# Substitutions in an antibody Fv modelled against Cas2

The target was the CRISPR-associated endoribonuclease Cas2 from Negativicutes.

Target sequence: MRLILMFDLPTNTSTDKKNYNTFKKHIVNLGFCMLQYSIYTRIVKNNDDADKYIHRLKYNIPPKGSIRLLKITEKQYSNMLILQGNITYSEQLLENINQIIDL

Starting Fv, numbered sequentially along each chain: VH: DVKLQESGGGSVKLGGSLKLSCVVSGFTIEDYAISWVRQTPEKRLELVAVINIFPGSTYYPDNVKGRFTISRDNAENTLYLQMSSLKSEDTALYYCARGAEDDVAYAYWGQGTSVTVSS VL: DIQLTQSPASLAVSLGQRATISCRASQSFSESSSRWLHWYQHKPGQPPKLLIKYVDELASGVPARFSGSGSGTDFTLNIHPVEEEDTATYYCQHTDGQPSTFGGGTKLEIK

The two are predicted to dock like this:
């Protein structure tokens, strides 16, 4: 199971910029990794595990902006279409390891 | 070690004001959400205010909203509760409390400071 | 807002027996598998102590004679075997958004 976290936070004032950076640090400390700009993912074991991360996020929400979270299966994630651009280096490395199977 | 110490409690008349303090040690106050929780004379526990890692993100239940203000001074590692328009139902033992590292359940509490509102 | 109703309001249990304390939520939590219910022990002259988080996870340093269970709207704290030091008031708490609320408490006495 995978969490997809998407956010649009203001950066107009110095306070807004600090809150943006604080939120990014917070979600990285929770084990989220960037997929694309302002889109982060985390692998979770099951629904109970997912709900603990959702709960931790809800407790520390910045005062402005939009934050959305989606729970998906690993199959749904692996079926994601890349309509423009390339797989990231991290994604490519993991795929290459899985495809390199000696005999 | 994580420690929280409340102060500023006392007796105050109806409609009065009082400012509570909670000095913390063993952690940086701005890195954690911190709450004020009170125990009434009837032994009920009630959330009073929350401030999270974002100073503009505060919460107050309806019964104190507009009368109480939570704030912090990051340089002094001190949490505050400014109470005004005090009512008899505000008589309680006031605790500050913090969750464990990533959890919101209150793993750390102070000893409490007593507030008595009298006519 | 979610209201928590604890039962019984008080109970007396013989040393070494089982104490069972119930907590009922007025509605299910926002996520269907959500586990936003926690238990505290409160002894006079001390701050509350976290016993159990997320329905059934013992907090650090809590003896295994404490256990939690439940789902949906119905949750239970069990103490077995009950020891003399367990004389206290026990509270459930939900953390499903704001406001976080506590149950009314259950006073446990050892006969």

All structures and binding outcomes described here were predicted computationally, not measured.

## 1. Light Y54Q and T95S

Light Tyr54 in CDR-L2 rested against target Lys52, and light Thr95 in CDR-L3 hydrogen-bonded to target His55. With Y54Q and T95S, predicted affinity was essentially unchanged, and the starting design remained the template. Gln54 only grazed Lys52, while Ser95 kept a backbone hydrogen bond to His55, suggesting that neither original side chain was indispensable.

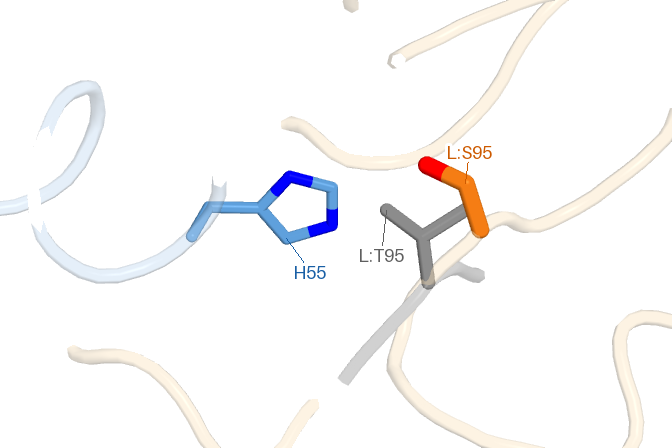
Light T95S beside target His55, with the old side chain gray, the new one orange and target residues blue. Dashes in these pictures mark polar contacts in a single prediction; some don't hold up in repeat predictions, and the text doesn't count them.

## 2. Heavy S35L, light S33R and Y54V

Heavy Ser35 in CDR-H1 had no stable target contact, light Ser33 in CDR-L1 brushed target Asp48 and Asp51, and light Tyr54 met Lys52. The variant underperformed in silico and was discarded. It could not be placed reliably on the target, leaving the cause unresolved.

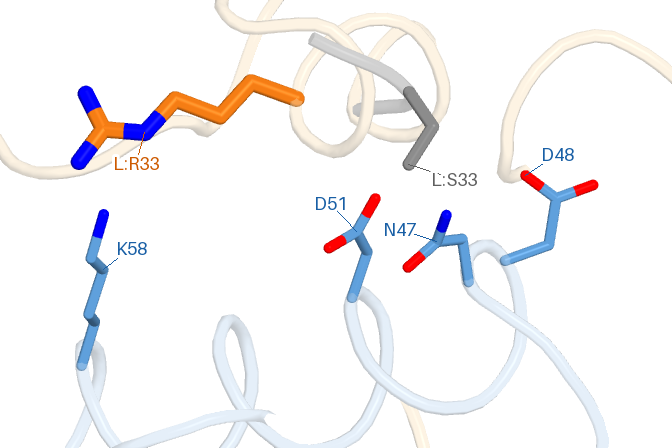
Light S33R, overlaid on the template's pose, near target Asn47, Asp48, Asp51 and Lys58.

## 3. Heavy G56I and D102Y

Heavy Gly56 in CDR-H2 made no lasting contact, whereas heavy Asp102 in CDR-H3 lay against target Arg56 and formed a backbone hydrogen bond with it. The pair performed on a par with the template in silico and was not kept. Ile56 remained unengaged, and Tyr102 met target Asn29 and Leu30, perhaps offsetting the loss of Arg56.

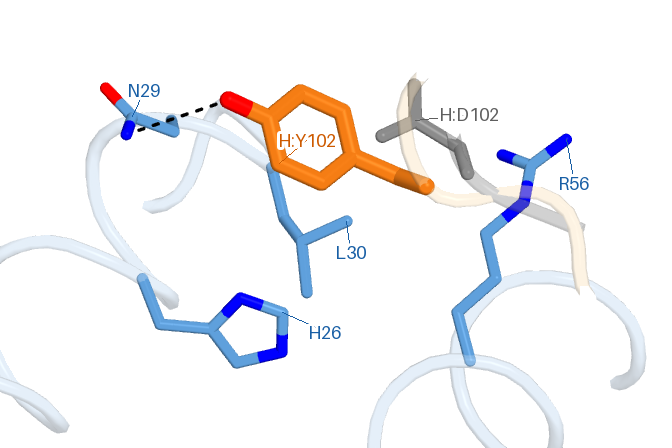
Heavy D102Y with target His26, Asn29, Leu30 and Arg56.

## 4. Heavy I53V and S57D

In CDR-H2, Ile53 contacted target Thr22, His26 and Asn60, with a backbone hydrogen bond to the last, and Ser57 skimmed target Pro63. Predicted affinity was lower, so the template stood. No dependable binding geometry emerged. Reduced packing at 53 or a charge beside the nonpolar proline could have been responsible.

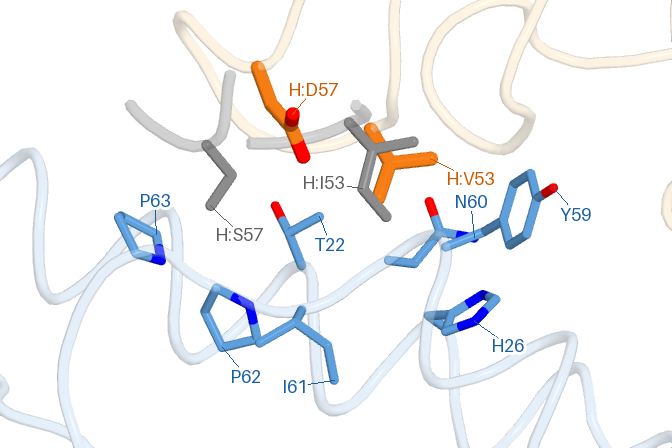
Heavy I53V and S57D with target Thr22, His26 and Tyr59 through Pro63.

## 5. Heavy S57H, light R35G and T95I

Heavy Ser57 lay at the edge of target Pro63, light Arg35 in CDR-L1 leaned on Asp48, and light Thr95 hydrogen-bonded to His55. This variant outperformed the template in silico and replaced it. His57 settled against Pro63, Gly35 left Asp48, and Ile95 packed against His55 and Tyr59. The salt bridge to target Lys58 passed from light Glu31 to light Asp96. Better coverage of the target's rings plausibly helped, although no substitution was isolated.

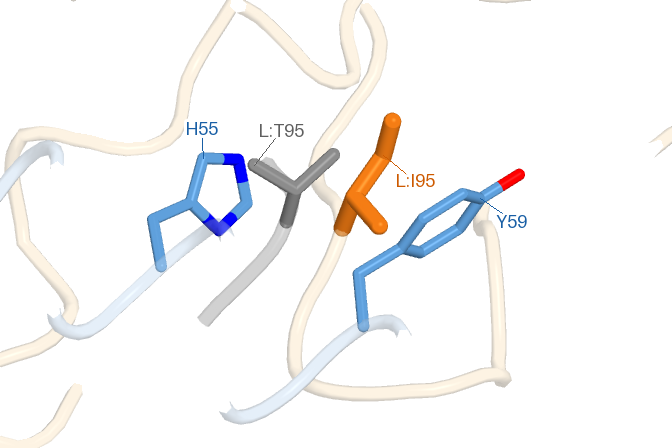
Light T95I beside target His55 and Tyr59.

## 6. Heavy P55I

Heavy Pro55 in CDR-H2 touched Lys18 on a target helix. Isoleucine gave a higher predicted affinity, and this variant became the template. Ile55 reached Thr15 as well as Lys18 and made a backbone hydrogen bond to Asn19, while heavy His57 gained a hydrogen bond to the backbone of target Ile61. Replacing proline frees a backbone amide and relaxes the loop, which probably allowed the closer fit.

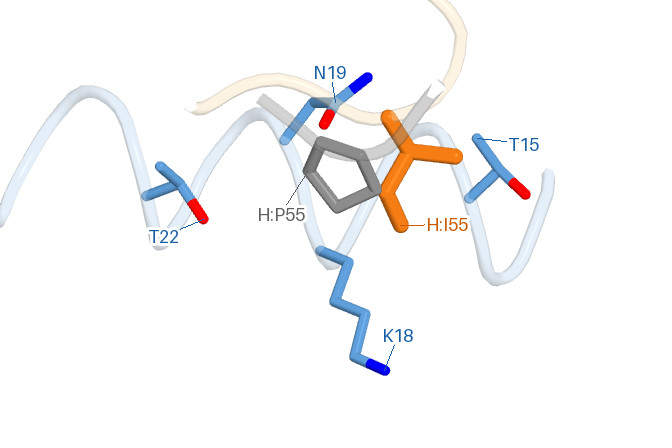
Heavy P55I with target Thr15, Lys18, Asn19 and Thr22.

## 7. Light Q98M

Light Gln98 in CDR-L3 hydrogen-bonded to the backbone of target Tyr59. Methionine left predicted affinity about level, and the template was retained. Met98 only brushed Lys58 and Tyr59, so the hydrogen bond apparently contributed little.

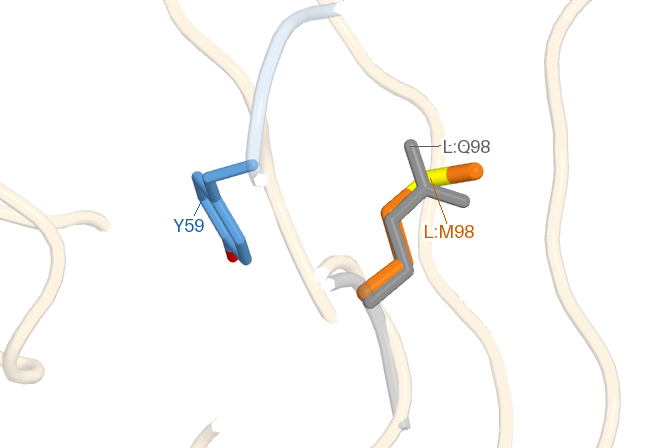
Light Q98M beside target Tyr59.

## 8. Light D96L

Light Asp96 in CDR-L3 formed the salt bridge with target Lys58. Predicted affinity was far lower with leucine, which was rejected. Leu96 scarcely reached His55, and hydrogen bonds from heavy Ser35 to Tyr59 and heavy Ile53 to Asn60 also disappeared. The charge pair may therefore have helped position both chains.

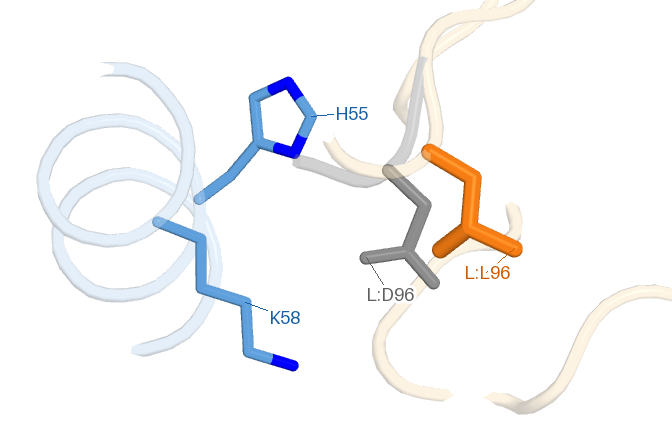
Light D96L with target His55 and Lys58.

## 9. Heavy D102N

Heavy Asp102 made a backbone hydrogen bond to target Arg56. Its neutral counterpart, asparagine, underperformed markedly in silico and was dropped. Asn102 bonded to Asn60 instead, while heavy Val104 and light His38 lost His55 and light Ser34 lost Lys58. A shifted binding geometry seemed a likelier explanation than charge alone, since uncharged tyrosine had been tolerated alongside G56I on the starting design.

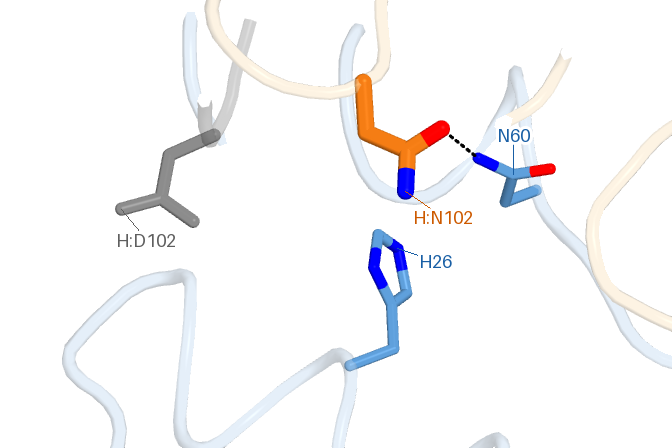
Heavy D102N, with the template overlaid on the variant's pose, near target His26 and Asn60.

## 10. Light W36K

Light Trp36, a framework residue, lay across target Asp51, Lys52 and His55 and hydrogen-bonded to the Asp51 backbone. Lysine brought a much lower predicted affinity and was not adopted. Lys36 retained only His55, and light Ser34 lost its bonds to His55 and Lys58. A thin, cationic side chain was probably a poor replacement for a broad indole on this lysine-bearing helix.

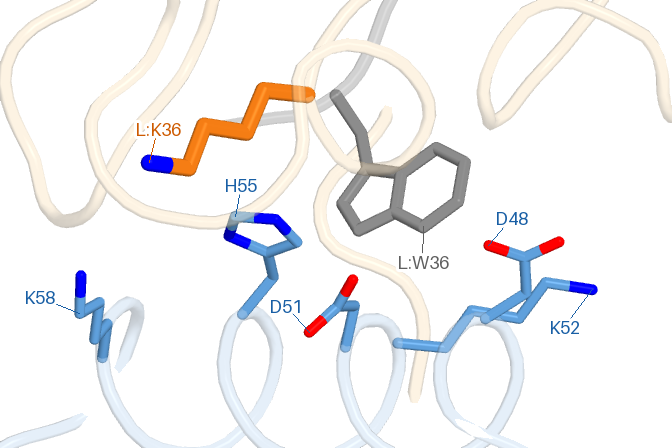
Light W36K with target Asp48, Asp51, Lys52, His55 and Lys58.

## 11. Heavy F54L and light S34L

Heavy Phe54 in CDR-H2 sat between target helix residues Asn19, Thr22 and Phe23 and the loop from Asn60 to Pro63. Light Ser34 in CDR-L1 hydrogen-bonded to His55 and Lys58. The variant badly underperformed the template in silico and was set aside. Its placement was uncertain; leucine may have underfilled the Phe54 site, disrupted the serine's polar contacts, or both.

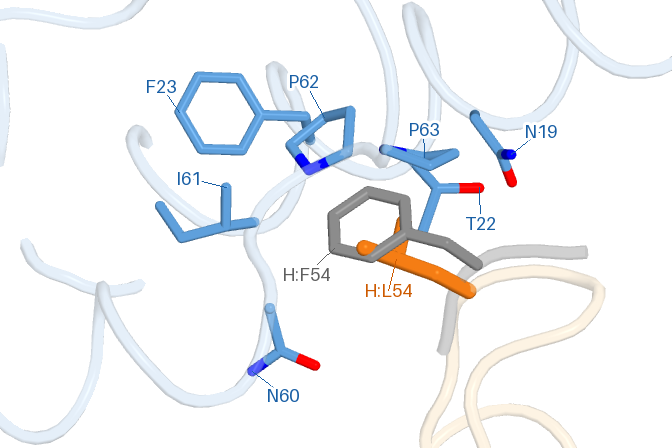
Heavy F54L with target Asn19, Thr22, Phe23 and Asn60 through Pro63.

## 12. Heavy D103P and light S33G

Heavy Asp103 in CDR-H3 formed a salt bridge with target Arg56, and light Ser33 grazed Asp51, Ile54 and Lys71. Predicted affinity fell sharply, and the template was kept. Pro103 lay against Arg56 and Tyr59, and Gly33 had no stable contact. Heavy Glu101 and Asp102 took over pairing with Arg56, but heavy Ala33 and Ser35 lost Tyr59 and heavy Val104 lost His55. Proline may have reshaped CDR-H3, though its effect was not separated from that of glycine.

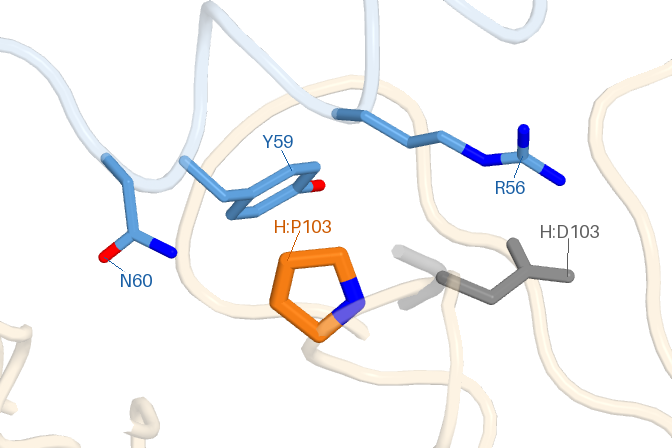
Heavy D103P, with the template overlaid on the variant's pose, near target Arg56, Tyr59 and Asn60.

## 13. Light G35R and Q98M

Light Gly35 made only marginal contact with target His55, and light Gln98 bonded to the Tyr59 backbone. Predicted affinity was higher, and both substitutions entered the template. The restored Arg35 formed a salt bridge with Asp48, while Met98 again only skimmed Lys58 and Tyr59. Light Trp36 traded Lys52 for Ile54 and Lys58, and light Ser34 lost its hydrogen bonds. Because Q98M alone had been neutral on the same template, arginine most likely supplied the gain.

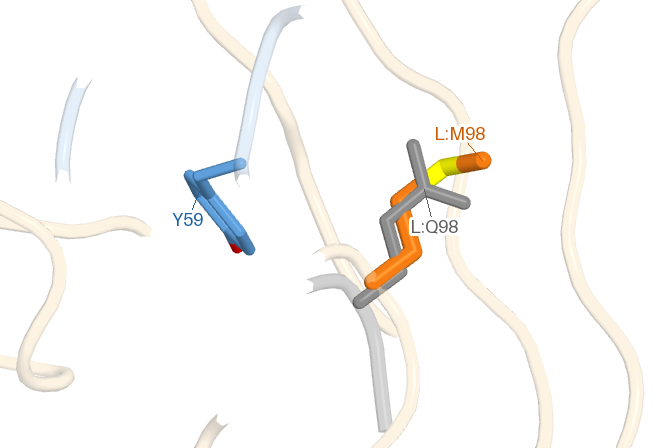
Light Q98M beside target Tyr59.

## 14. Heavy I53F and D103E, light H38Y

Heavy Ile53 contacted target Thr22, His26 and Asn60, heavy Asp103 paired with Arg56, and light framework His38 hydrogen-bonded to His55. The combination underperformed by a wide margin in silico and was discarded. Phe53 kept the same neighbours but lost the backbone bond to Asn60, Glu103 had no stable partner, and Tyr38 still bonded to His55. The lost heavy-chain interactions were plausible causes, suggesting little room for larger side chains there.

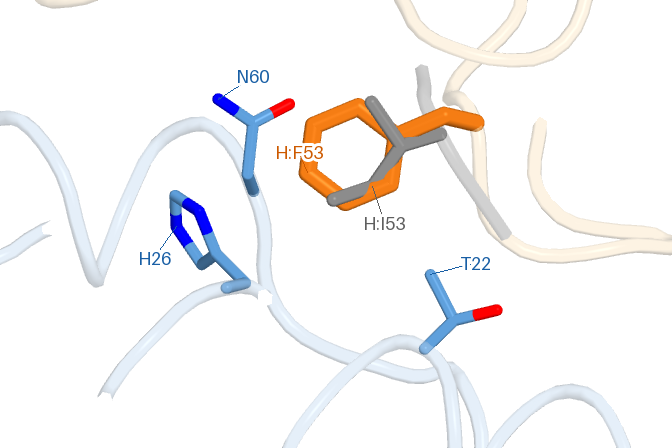
Heavy I53F with target Thr22, His26 and Asn60.

## 15. Heavy Y106R, light W36Q and G97L

Heavy Tyr106 in CDR-H3 brushed target Tyr59, and light Gly97 in CDR-L3 brushed Lys58 and Tyr59. Light Trp36 covered Asp51, Ile54, His55 and Lys58. Predicted affinity was much lower, leaving the template in place. Arg106 hydrogen-bonded to Tyr59, Leu97 engaged His55 and Lys58, and Gln36 held only His55, while heavy Val104 lost His55 and Arg56. As with W36K, removing the indole probably hurt, although the other substitutions may have contributed.

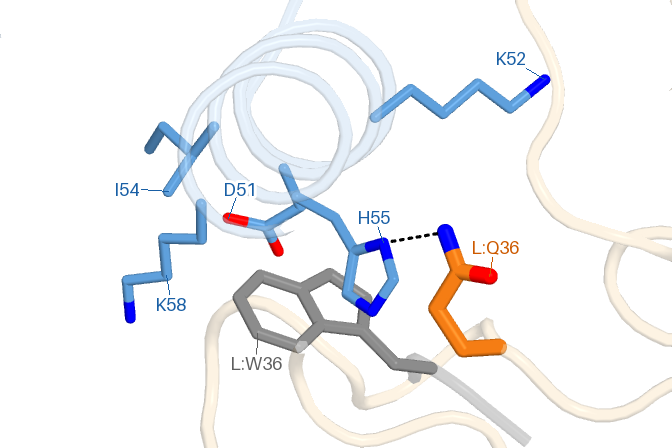
Light W36Q with target Asp51, Lys52, Ile54, His55 and Lys58.

## 16. Heavy I53L, F54D and I55F

Heavy Ile53, Phe54 and Ile55 together covered the target helix from Thr15 to His26 and the loop from Asn60 to Pro63. This variant greatly underperformed in silico and was rejected. No reliable complex was obtained. Burying aspartate near target Phe23 and Ile61 would be costly, but that explanation was not tested separately.

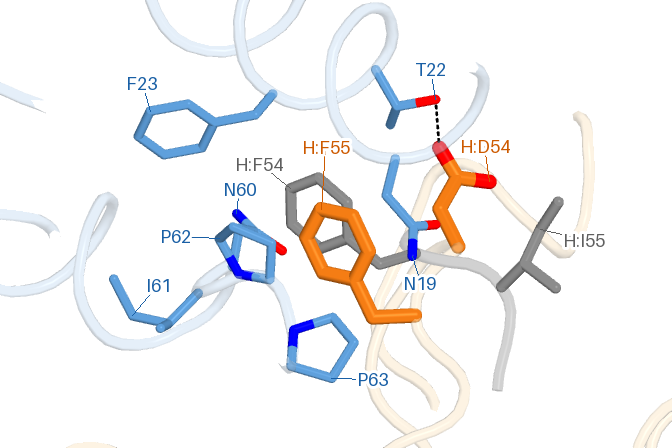
Heavy F54D and I55F with target Asn19, Thr22, Phe23 and Asn60 through Pro63.

## 17. Light I95F

Light Ile95 rested against target His55. With phenylalanine, predicted affinity was far lower, and the template was retained. Phe95 touched Lys58 and Tyr59 as well as His55, while heavy His57 lost its packing against Ile61. The contacts did not clearly explain so large a drop; the ring may have crowded a site that had accepted serine, threonine and isoleucine.

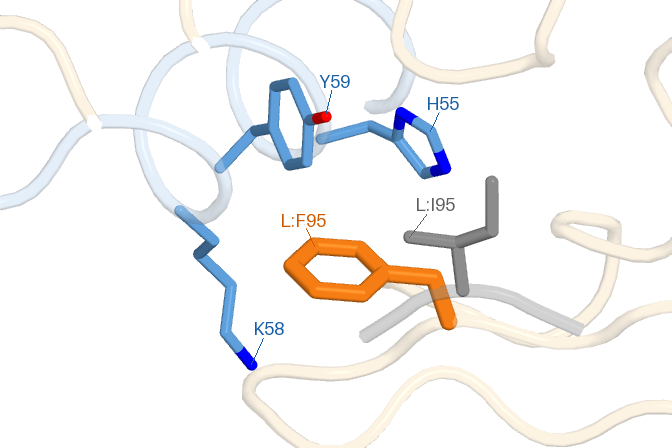
Light I95F with target His55, Lys58 and Tyr59.

## Final design and target preferences

Variant 13 was the best overall, with a confidently modelled interface and far higher predicted affinity than the starting design. It carried heavy P55I and S57H and light T95I and Q98M, with light position 35 back at arginine.

Final Fv: VH: DVKLQESGGGSVKLGGSLKLSCVVSGFTIEDYAISWVRQTPEKRLELVAVINIFIGHTYYPDNVKGRFTISRDNAENTLYLQMSSLKSEDTALYYCARGAEDDVAYAYWGQGTSVTVSS VL: DIQLTQSPASLAVSLGQRATISCRASQSFSESSSRWLHWYQHKPGQPPKLLIKYVDELASGVPARFSGSGSGTDFTLNIHPVEEEDTATYYCQHIDGMPSTFGGGTKLEIK

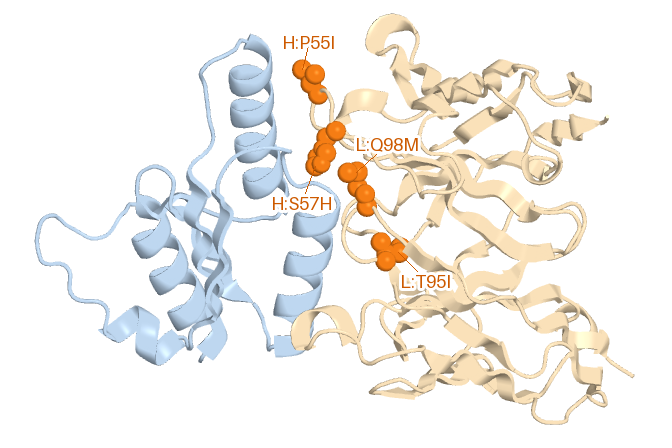
The final complex, with the target pale blue, the binder pale orange and side chains that differ from the start as orange spheres.

The predictions favored a largely nonpolar CDR-H2 against the target's Thr15 to His26 helix and Asn60 to Pro63 loop, with heavy Phe54 between them, isoleucines at 53 and 55, and His57 by Pro63. Support was clearest for Ile55, since the others were changed only in combinations.

On the Asp48 to Tyr59 helix, they favored the broad ring of light Trp36 and compact aliphatic side chains, light Ile95 and heavy Val104, around His55. Complementary charges flanked this patch: light Arg35 with Asp48, light Glu57 with Lys52, light Asp96 with Lys58, and heavy Asp103 with Arg56, supported by heavy Asp102.

The clearest changes to avoid were lysine at light 36, phenylalanine at light 95, leucine at light 96 and asparagine at heavy 102. Added contacts did not by themselves raise predicted affinity, and often came at the expense of established ones elsewhere.